# Designing a minibinder against amidophosphoribosyltransferase

The target is an amidophosphoribosyltransferase sequence from Gammaproteobacteria, possibly a single domain: MTGGYYQTPIKQLLSDFKYRQQMSLARELAHFLARRIYKLIDQEIIAMPQAIQPVPLHWRRQAKRGFNQAQLIANELSQYLNIPVIENIKRLRSTQSQAELDAKQRQHNLDNAFQLRKPITYNSIALVDDVYTTGATMHEISETILQQQTIEIQHWAVARTIISD

The starting binder has 63 residues: MRIYMYIKEGTIGAVYTPKKMLKLLRKQPSLDEFDRQFTLYVETDGKRREMNAKEVVELIESL

Backbone model:
């Protein structure tokens, strides 16, 4: 009764430990972000959205990391704000599909990194990410949605990096 | 036409229709104070331009 079932590879133990640390961090980041959201609501700049959608991680990074930090933050925000997490937006999985398109279709699909999987049943949502730089990802997701539906969209991130020219 | 609003000192933004943006800006006690806290981008036909609050109000009212 000894052997593999009761033995966890050291790599898996380190991965599990890292994941638990990321969960604890996600909770603190969600609390920080929630306080900022409430402040803007009090100022009547934004309203509480009906649902939150985490920005989908690229499939290659998801496979490498084993988790999506935006998803972890969104899950904690959902509990804190008492609003549901949705997964209506997915990132297109294969860059090979884009590489197989002819040049004409490739030009039209350079901005098609995301797809609305099914109609959003809420009138207002927030997109959540851990870090953004130019806002290009959230802008692209927003335009993908707004080409098909008229809903209110907010962009929430915990941090940003500054990009100079 | 869509109007994107972002906090200058933060990481929160929202997308507005012209009607909702006009309503928000008309509630502000000072558009100069609004511009110190927020950045506005007007997007038309896939082209995005940064505009201050007064320019946005004038643009929307001209529609």
């Amino acid at each position: 009764m000894t052997g593999g079932y009761y033995q966890t590879p050291i790599k898996q133990l380190l991965s599990d430990f890292k994941y638990r640390q990321q969960m604890s961090l996600a909770r603190e980041l969600a609390h920080f972000l929630a306080r900022r959201i409430y402040k803007l609501i009090d100022q009547e700049i934004i309203a509480m959205p009906q649902a939150i959608q985490p920005v989908p991680l690229h499939w290659r990074r998801q496979a490498k990391r084993g988790f999506n930090q935006a998803q972890l933050i969104a899950n904690e925000l959902s509990q804190y704000l008492n609003i549901p997490v949705i997964e209506n937006i997915k990132r297109l999985r294969s860059t090979q599909s884009q590489a197989e398109l002819d040049a004409k279709q490739r030009q039209h699909n350079l901005d098609n990194a995301f797809q609305l999987r099914k109609p959003i049943t809420y009138n207002s949502i927030a997109l959540v990410d851990d870090v953004y730089t130019t806002g290009a990802t959230m802008h692209e997701i927003s335009e993908t949605i707004l080409q098909q539906q008229t809903i209110e969209i907010q962009h929430w991130a915990v941090a940003r990096t500054i990009i100079s020219d | 036409m869509r109007i994107y609003m972002y906090i200058k000192e933060g990481t929160i933004g929202a997308v507005y229709t012209p009607k909702k943006m006009l309503k928000l800006l008309r509630k502000q006690p000072s558009l100069d104070e609004f511009d110190r806290q927020f950045t506005l981008y007007v997007e038309t036909d896939g082209k995005r331009r940064e505009m201050n609050a007064k320019e946005v109000v004038e643009l929307i009212e001209s529609l």

The target site combines a strand (E152 to A157), a hydrophobic patch (including L40, I45 and I46) and a helix face (H139, S142, E143 and L146). The binder's second strand pairs with the target strand, while its first and third strands present side chains to the surrounding surface.

Each mutant is built on the current lead, the best design so far, and compared with it. Every structure and binding effect described here is computed, with nothing measured.

## 1. Mutant T44E

Problem: What does T44E, in the binder's third strand, do to the starting design?

Solution: The ranking holds about level. Neither threonine nor glutamate makes a lasting target contact here, so the added charge has no evident partner. The starting design remains the current lead.

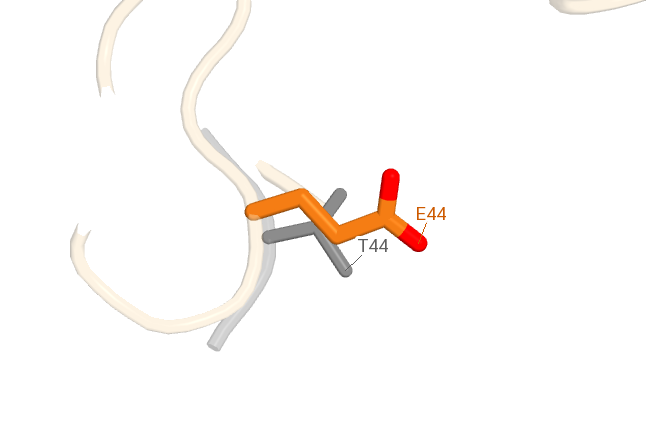
Close-up of T44E, with the old side chain gray and the new one orange; target residues, blue in these views, are too distant to appear. Here and below, any dashes link polar atoms that lie close in one sampled model; the text follows the consensus of the predictions, so the two can differ.

## 2. Mutant E43S

Problem: How does the neighboring third-strand position respond to E43S?

Solution: This mutant ranks higher. The glutamate hydrogen-bonds to target H139 but sits near the like charge of target E143. Serine keeps the bond and probably helps by removing that repulsion. Binder R48 also gains a hydrogen bond to the backbone of target T134, though binder M5 and I12 lose some packing. E43S is carried forward.

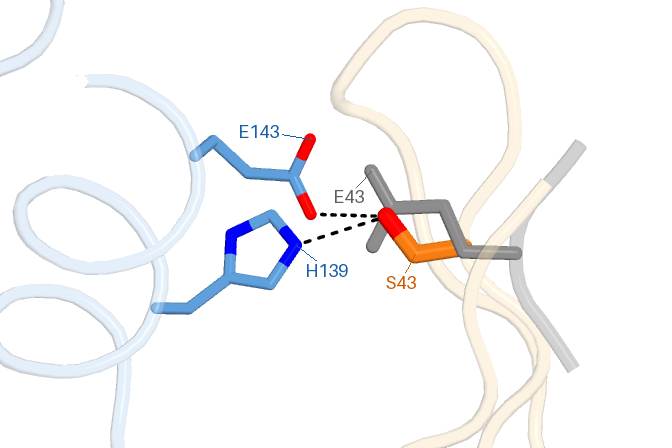
E43S beside target H139 and E143.

## 3. Mutant F38M, R48T

Problem: What follows from combining F38M in the third strand with R48T in the fourth?

Solution: The pair ranks lower and is dropped. Methionine rests against target I45, as phenylalanine does. Threonine, however, loses the arginine's bond to target T134 and its packing against target H139. Binder R2 and Y4 also shed contacts. The shorter reach at 48 may matter, but neither mutation is isolated.

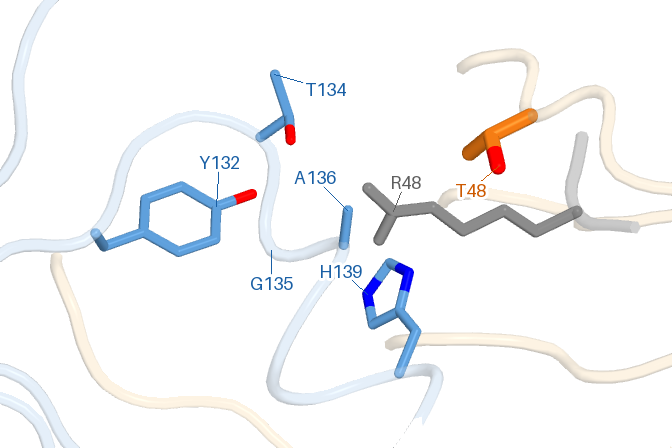
R48T with target Y132, T134, G135, A136 and H139.

## 4. Mutant R2H

Problem: Binder R2, in the first strand, forms a salt bridge with target E143. How does R2H compare?

Solution: Histidine ranks higher, and R2H joins the current lead. It hydrogen-bonds to target E143 and still lies against target L146, giving up the salt bridge and a bond to that leucine's backbone. The contacts do not explain the gain, although a compact ring may cost less to hold still than a flexible arginine.

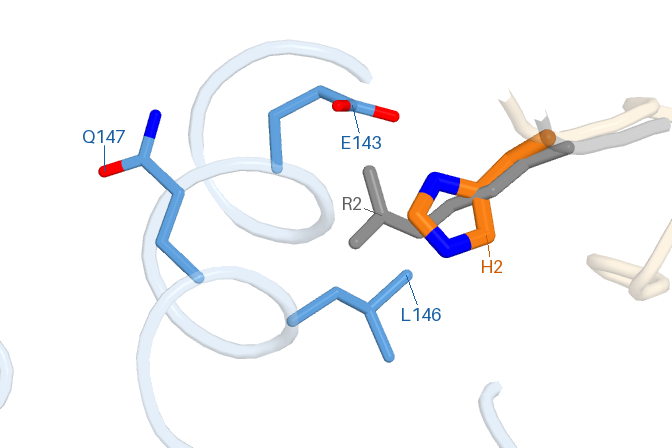
R2H near target E143, L146 and Q147.

## 5. Mutant G10P, Y16V

Problem: What happens with G10P, in the loop before the second strand, plus Y16V within that strand?

Solution: The ranking falls far lower, so neither is kept. The original residues only graze target R160 and I45, respectively, and their replacements make no lasting contact. Binder T11 loses its side-chain bond to target A157, and binder V15 loses packing with target H155. Proline may distort the loop, but Y16V could also be responsible.

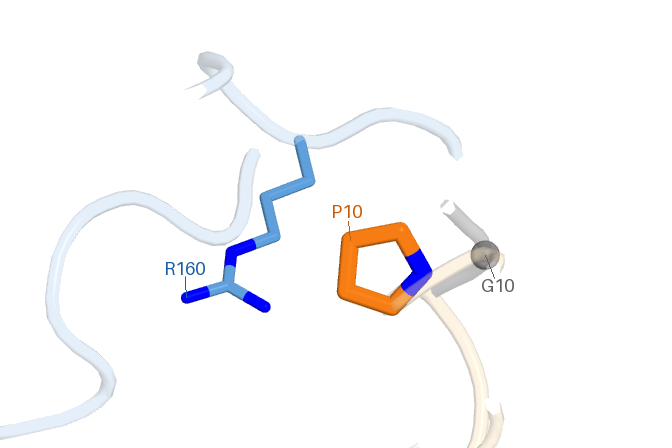
G10P and target R160.

## 6. Mutant G13S

Problem: Binder G13 pairs backbone to backbone with target H155. What is the effect of G13S?

Solution: Serine ranks far lower and is discarded. It preserves the pairing and even adds a hydrogen bond to target H155, but binder Y6 loses both its bond and its packing with that histidine. Glycine, having no side chain, probably leaves the room this arrangement needs. A new hydrogen bond can come at a neighbor's expense.

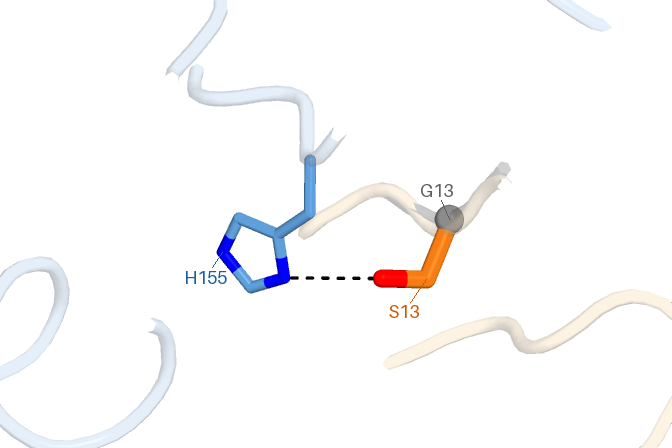
G13S next to target H155.

## 7. Mutant H2R, S43Y

Problem: Where does the design stand with H2R and S43Y together?

Solution: It ranks far lower, leaving the current lead in place. Arginine restores the salt bridge to target E143. Tyrosine leans on target H139 but lacks the serine's hydrogen bonds to target H139 and E143, and binder R48 loses its packing with that histidine. Crowding at 43 is plausible, though arginine at 2 is already known to rank below histidine.

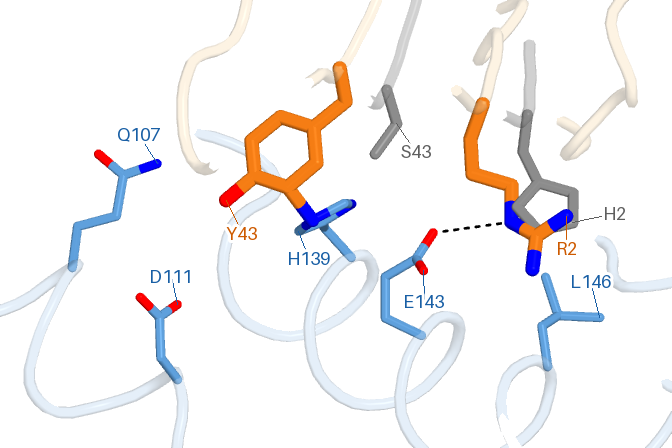
H2R and S43Y with target residues including H139, E143 and L146.

## 8. Mutant G10Q

Problem: What does the binder's loop make of G10Q?

Solution: The ranking hardly moves, and glycine stays. Glutamine brushes target R36 and L40, whereas glycine skims target R160. Binder I7 gains contact with target I45, while binder S43 loses its bond to target E143. Position 10 evidently has room for a flexible side chain.

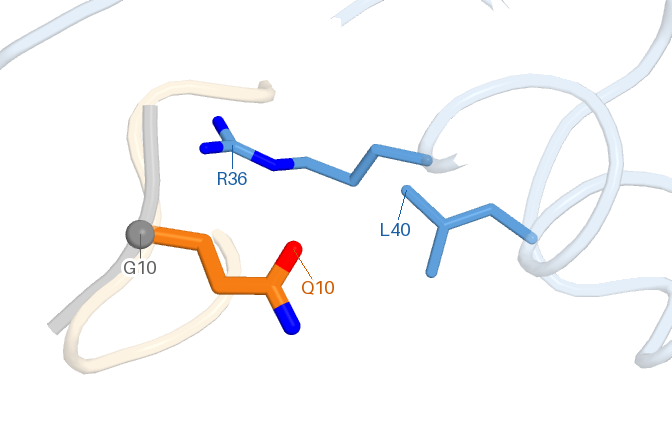
G10Q near target R36 and L40.

## 9. Mutant Y4L, R48S

Problem: How do Y4L in the first strand and R48S in the fourth fare together?

Solution: Far lower is where they rank, and both are dropped. The tyrosine spans target H139, S142, E143 and H155, hydrogen-bonding to the glutamate. Leucine, with no ring or hydroxyl, keeps only the histidine at 139. Serine loses the arginine's hold on target T134 and H139. Either loss could contribute.

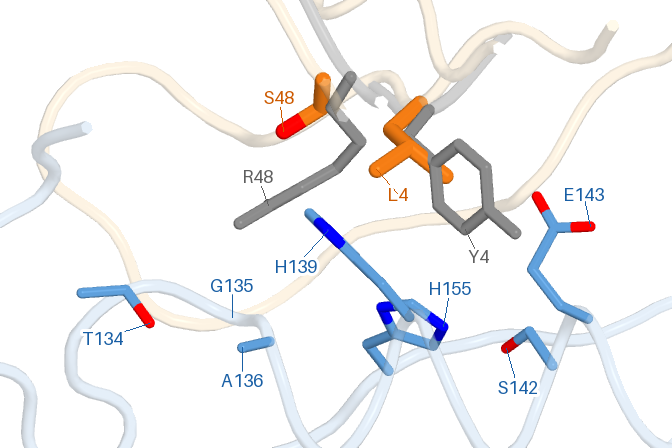
Y4L and R48S with target residues including T134, H139, E143 and H155.

## 10. Mutant E9D, A14V

Problem: What comes of E9D in the loop alongside A14V in the second strand?

Solution: The mutant ranks higher and becomes the current lead. Aspartate forms a salt bridge with target R36, where glutamate only grazes target R160. Valine, like alanine, makes light contacts, now including target I45 and I46. Binder T11 loses some contacts with target A157 and R160. The charge pair and valine's preference for strands may each help, and the credit cannot be divided.

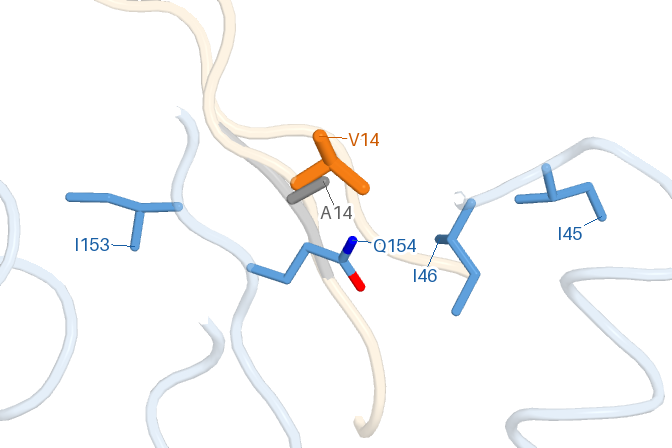
A14V among target I45, I46, I153 and Q154.

## 11. Mutant K20S

Problem: Binder K20, in the first helix, forms a salt bridge with target E152. What does K20S change?

Solution: The rank is essentially unchanged, and lysine is retained. Serine makes no lasting target contact, while binder I12 gains packing with target I37. The bridge seems to contribute little, as is common for charge pairs exposed to water.

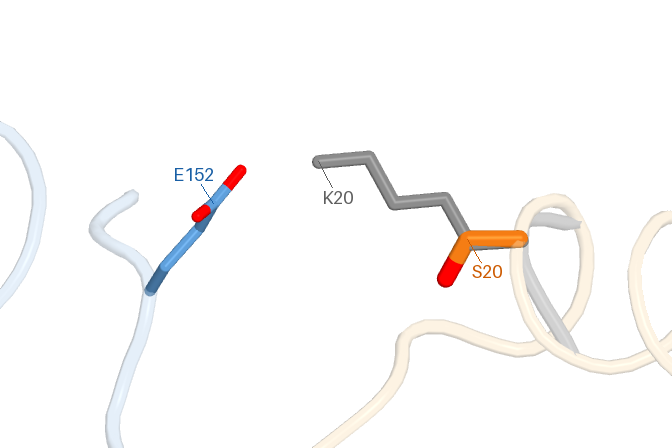
K20S and target E152.

## 12. Mutant F38H

Problem: How does F38H, a more polar ring in the third strand, compare?

Solution: The designs rank about equally, so the current lead stands. Histidine loses the phenylalanine's contact with target I45, and binder H2 loses its bond to target E143. Neither interaction appears essential here.

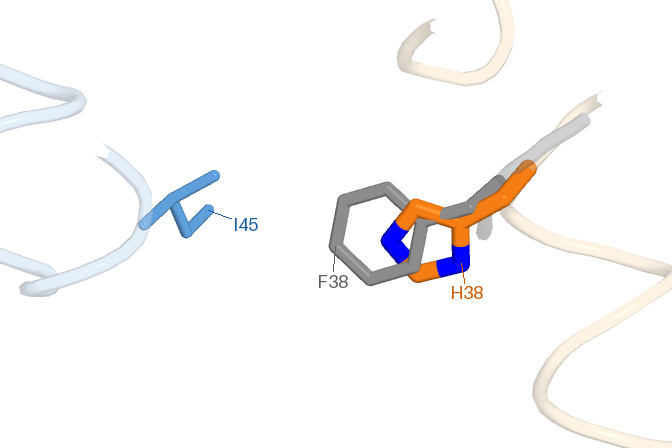
F38H and target I45.

## 13. Mutant H2Y, G13S

Problem: What results when H2Y accompanies G13S?

Solution: This combination ranks far lower and is set aside. Tyrosine at 2 keeps contact with target L146 but loses the bond to target E143. Serine again bonds to target H155, and binder Y6 again loses its hold there. Since G13S alone ranks far below an earlier lead, it could account for the drop, leaving H2Y's effect uncertain.

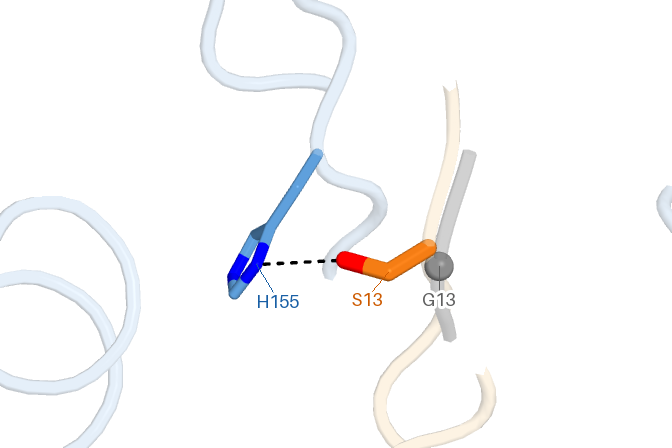
G13S beside target H155.

## 14. Mutant Y4I, I7R

Problem: What do Y4I and I7R, both in the first strand, do to the ranking?

Solution: They send it far lower, and neither is adopted. Isoleucine at 4 retains only target H155 from the tyrosine's broad footprint. Arginine at 7 still touches target L40 but brings a charge to a hydrophobic surface. Binder T11 regains contacts, while binder D9 loses its salt bridge to target R36. Both mutations are plausible causes.

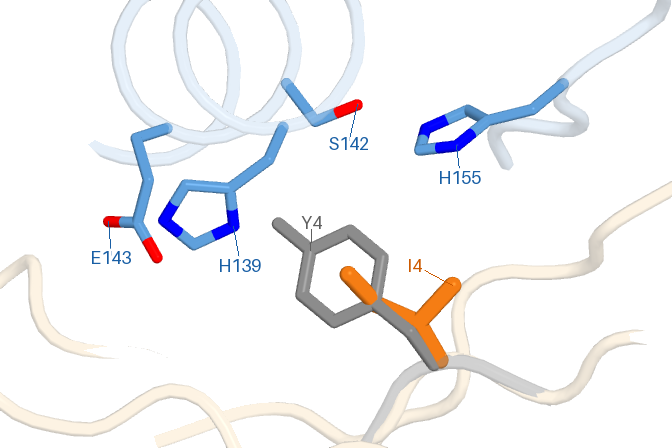
Y4I with target H139, S142, E143 and H155.

## 15. Mutant R48M

Problem: How does the fourth strand take R48M?

Solution: Methionine ranks about even with arginine, which stays. It loses the bond to the backbone of target T134 but still lies against target H139, so the charge and that bond look dispensable. Reach may matter more, although the short threonine and serine appear only alongside other mutations.

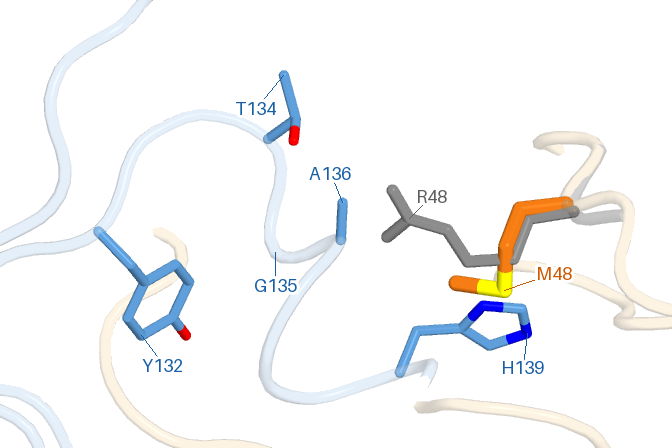
R48M with target Y132, T134, G135, A136 and H139.

## 16. Mutant Y4T, I12W

Problem: What is the outcome of Y4T with I12W in the second strand?

Solution: The mutant ranks far lower and is not kept. Threonine merely brushes target H155, forfeiting the tyrosine's packing and its bond to target E143. Tryptophan keeps the isoleucine's contacts with target L40, I46 and W156, and adds target I45 and a bond to target Q154. Binder H2, D9 and F38 lose interactions. Either the missing tyrosine or the added bulk could explain the fall.

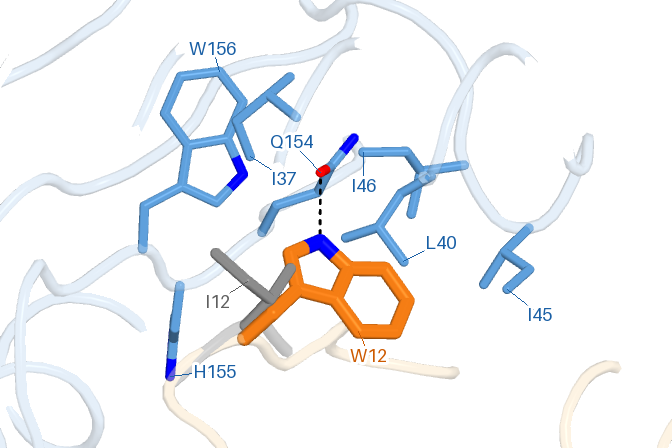
I12W with target residues including L40, I45, I46, Q154 and W156.

## 17. Mutant G46R

Problem: What does G46R do in the loop after the binder's third strand?

Solution: It leaves the rank much the same, and glycine stays. Where glycine only skims target H139, arginine forms a salt bridge with target E140, rests against target E143 and hydrogen-bonds to target Q147. The cost of ordering and desolvating a long charged side chain may offset these gains.

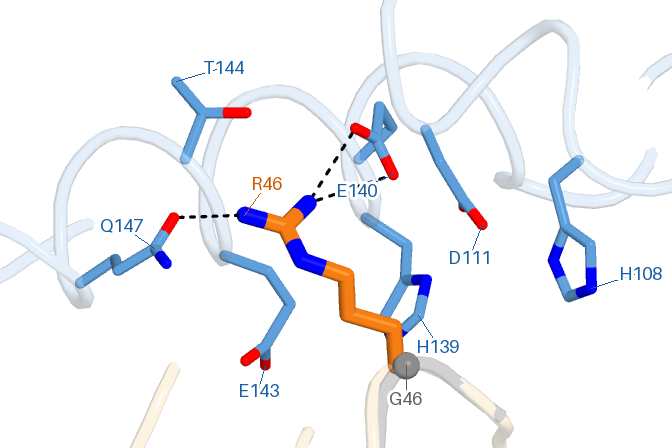
G46R with target residues including H139, E140, E143 and Q147.

## The final design

The best design overall is mutant 10, which carries R2H, E9D, A14V and E43S: MHIYMYIKDGTIGVVYTPKKMLKLLRKQPSLDEFDRQFTLYVSTDGKRREMNAKEVVELIESL

It ranks far higher than the start, and its interface is predicted with confidence.

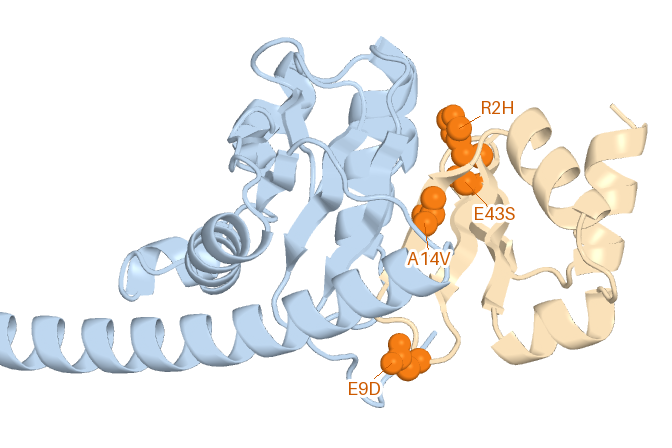
The final complex, with the target pale blue, the binder pale orange and the side chains that differ from the start as orange spheres.

## What this target wants

The predictions favor a binder strand that pairs through T11, G13 and V15 with target A157, H155 and I153. Position 13 should stay glycine, apparently so that binder Y6 can engage target H155. Beside this strand, the favored designs cover target L40 with hydrophobic binder I7 and I12, and combine binder D9, facing target R36, with V14.

Against the target helix, the predictions favor histidine at binder position 2 and a small, neutral hydrogen-bonding residue at 43. Tyrosine at 4 appears central: every mutant replacing it ranks far lower, though each carries another mutation. At 48, a side chain long enough to reach target H139 seems sufficient.

The computed results argue against serine at 13 and an acid at 43, close to target E143. Proline at 10, arginine at 7, tryptophan at 12 and tyrosine at 43 are suspect, but appear only in pairs. Removing the salt bridge at binder position 20 or adding one at 46 makes little difference to predicted binding.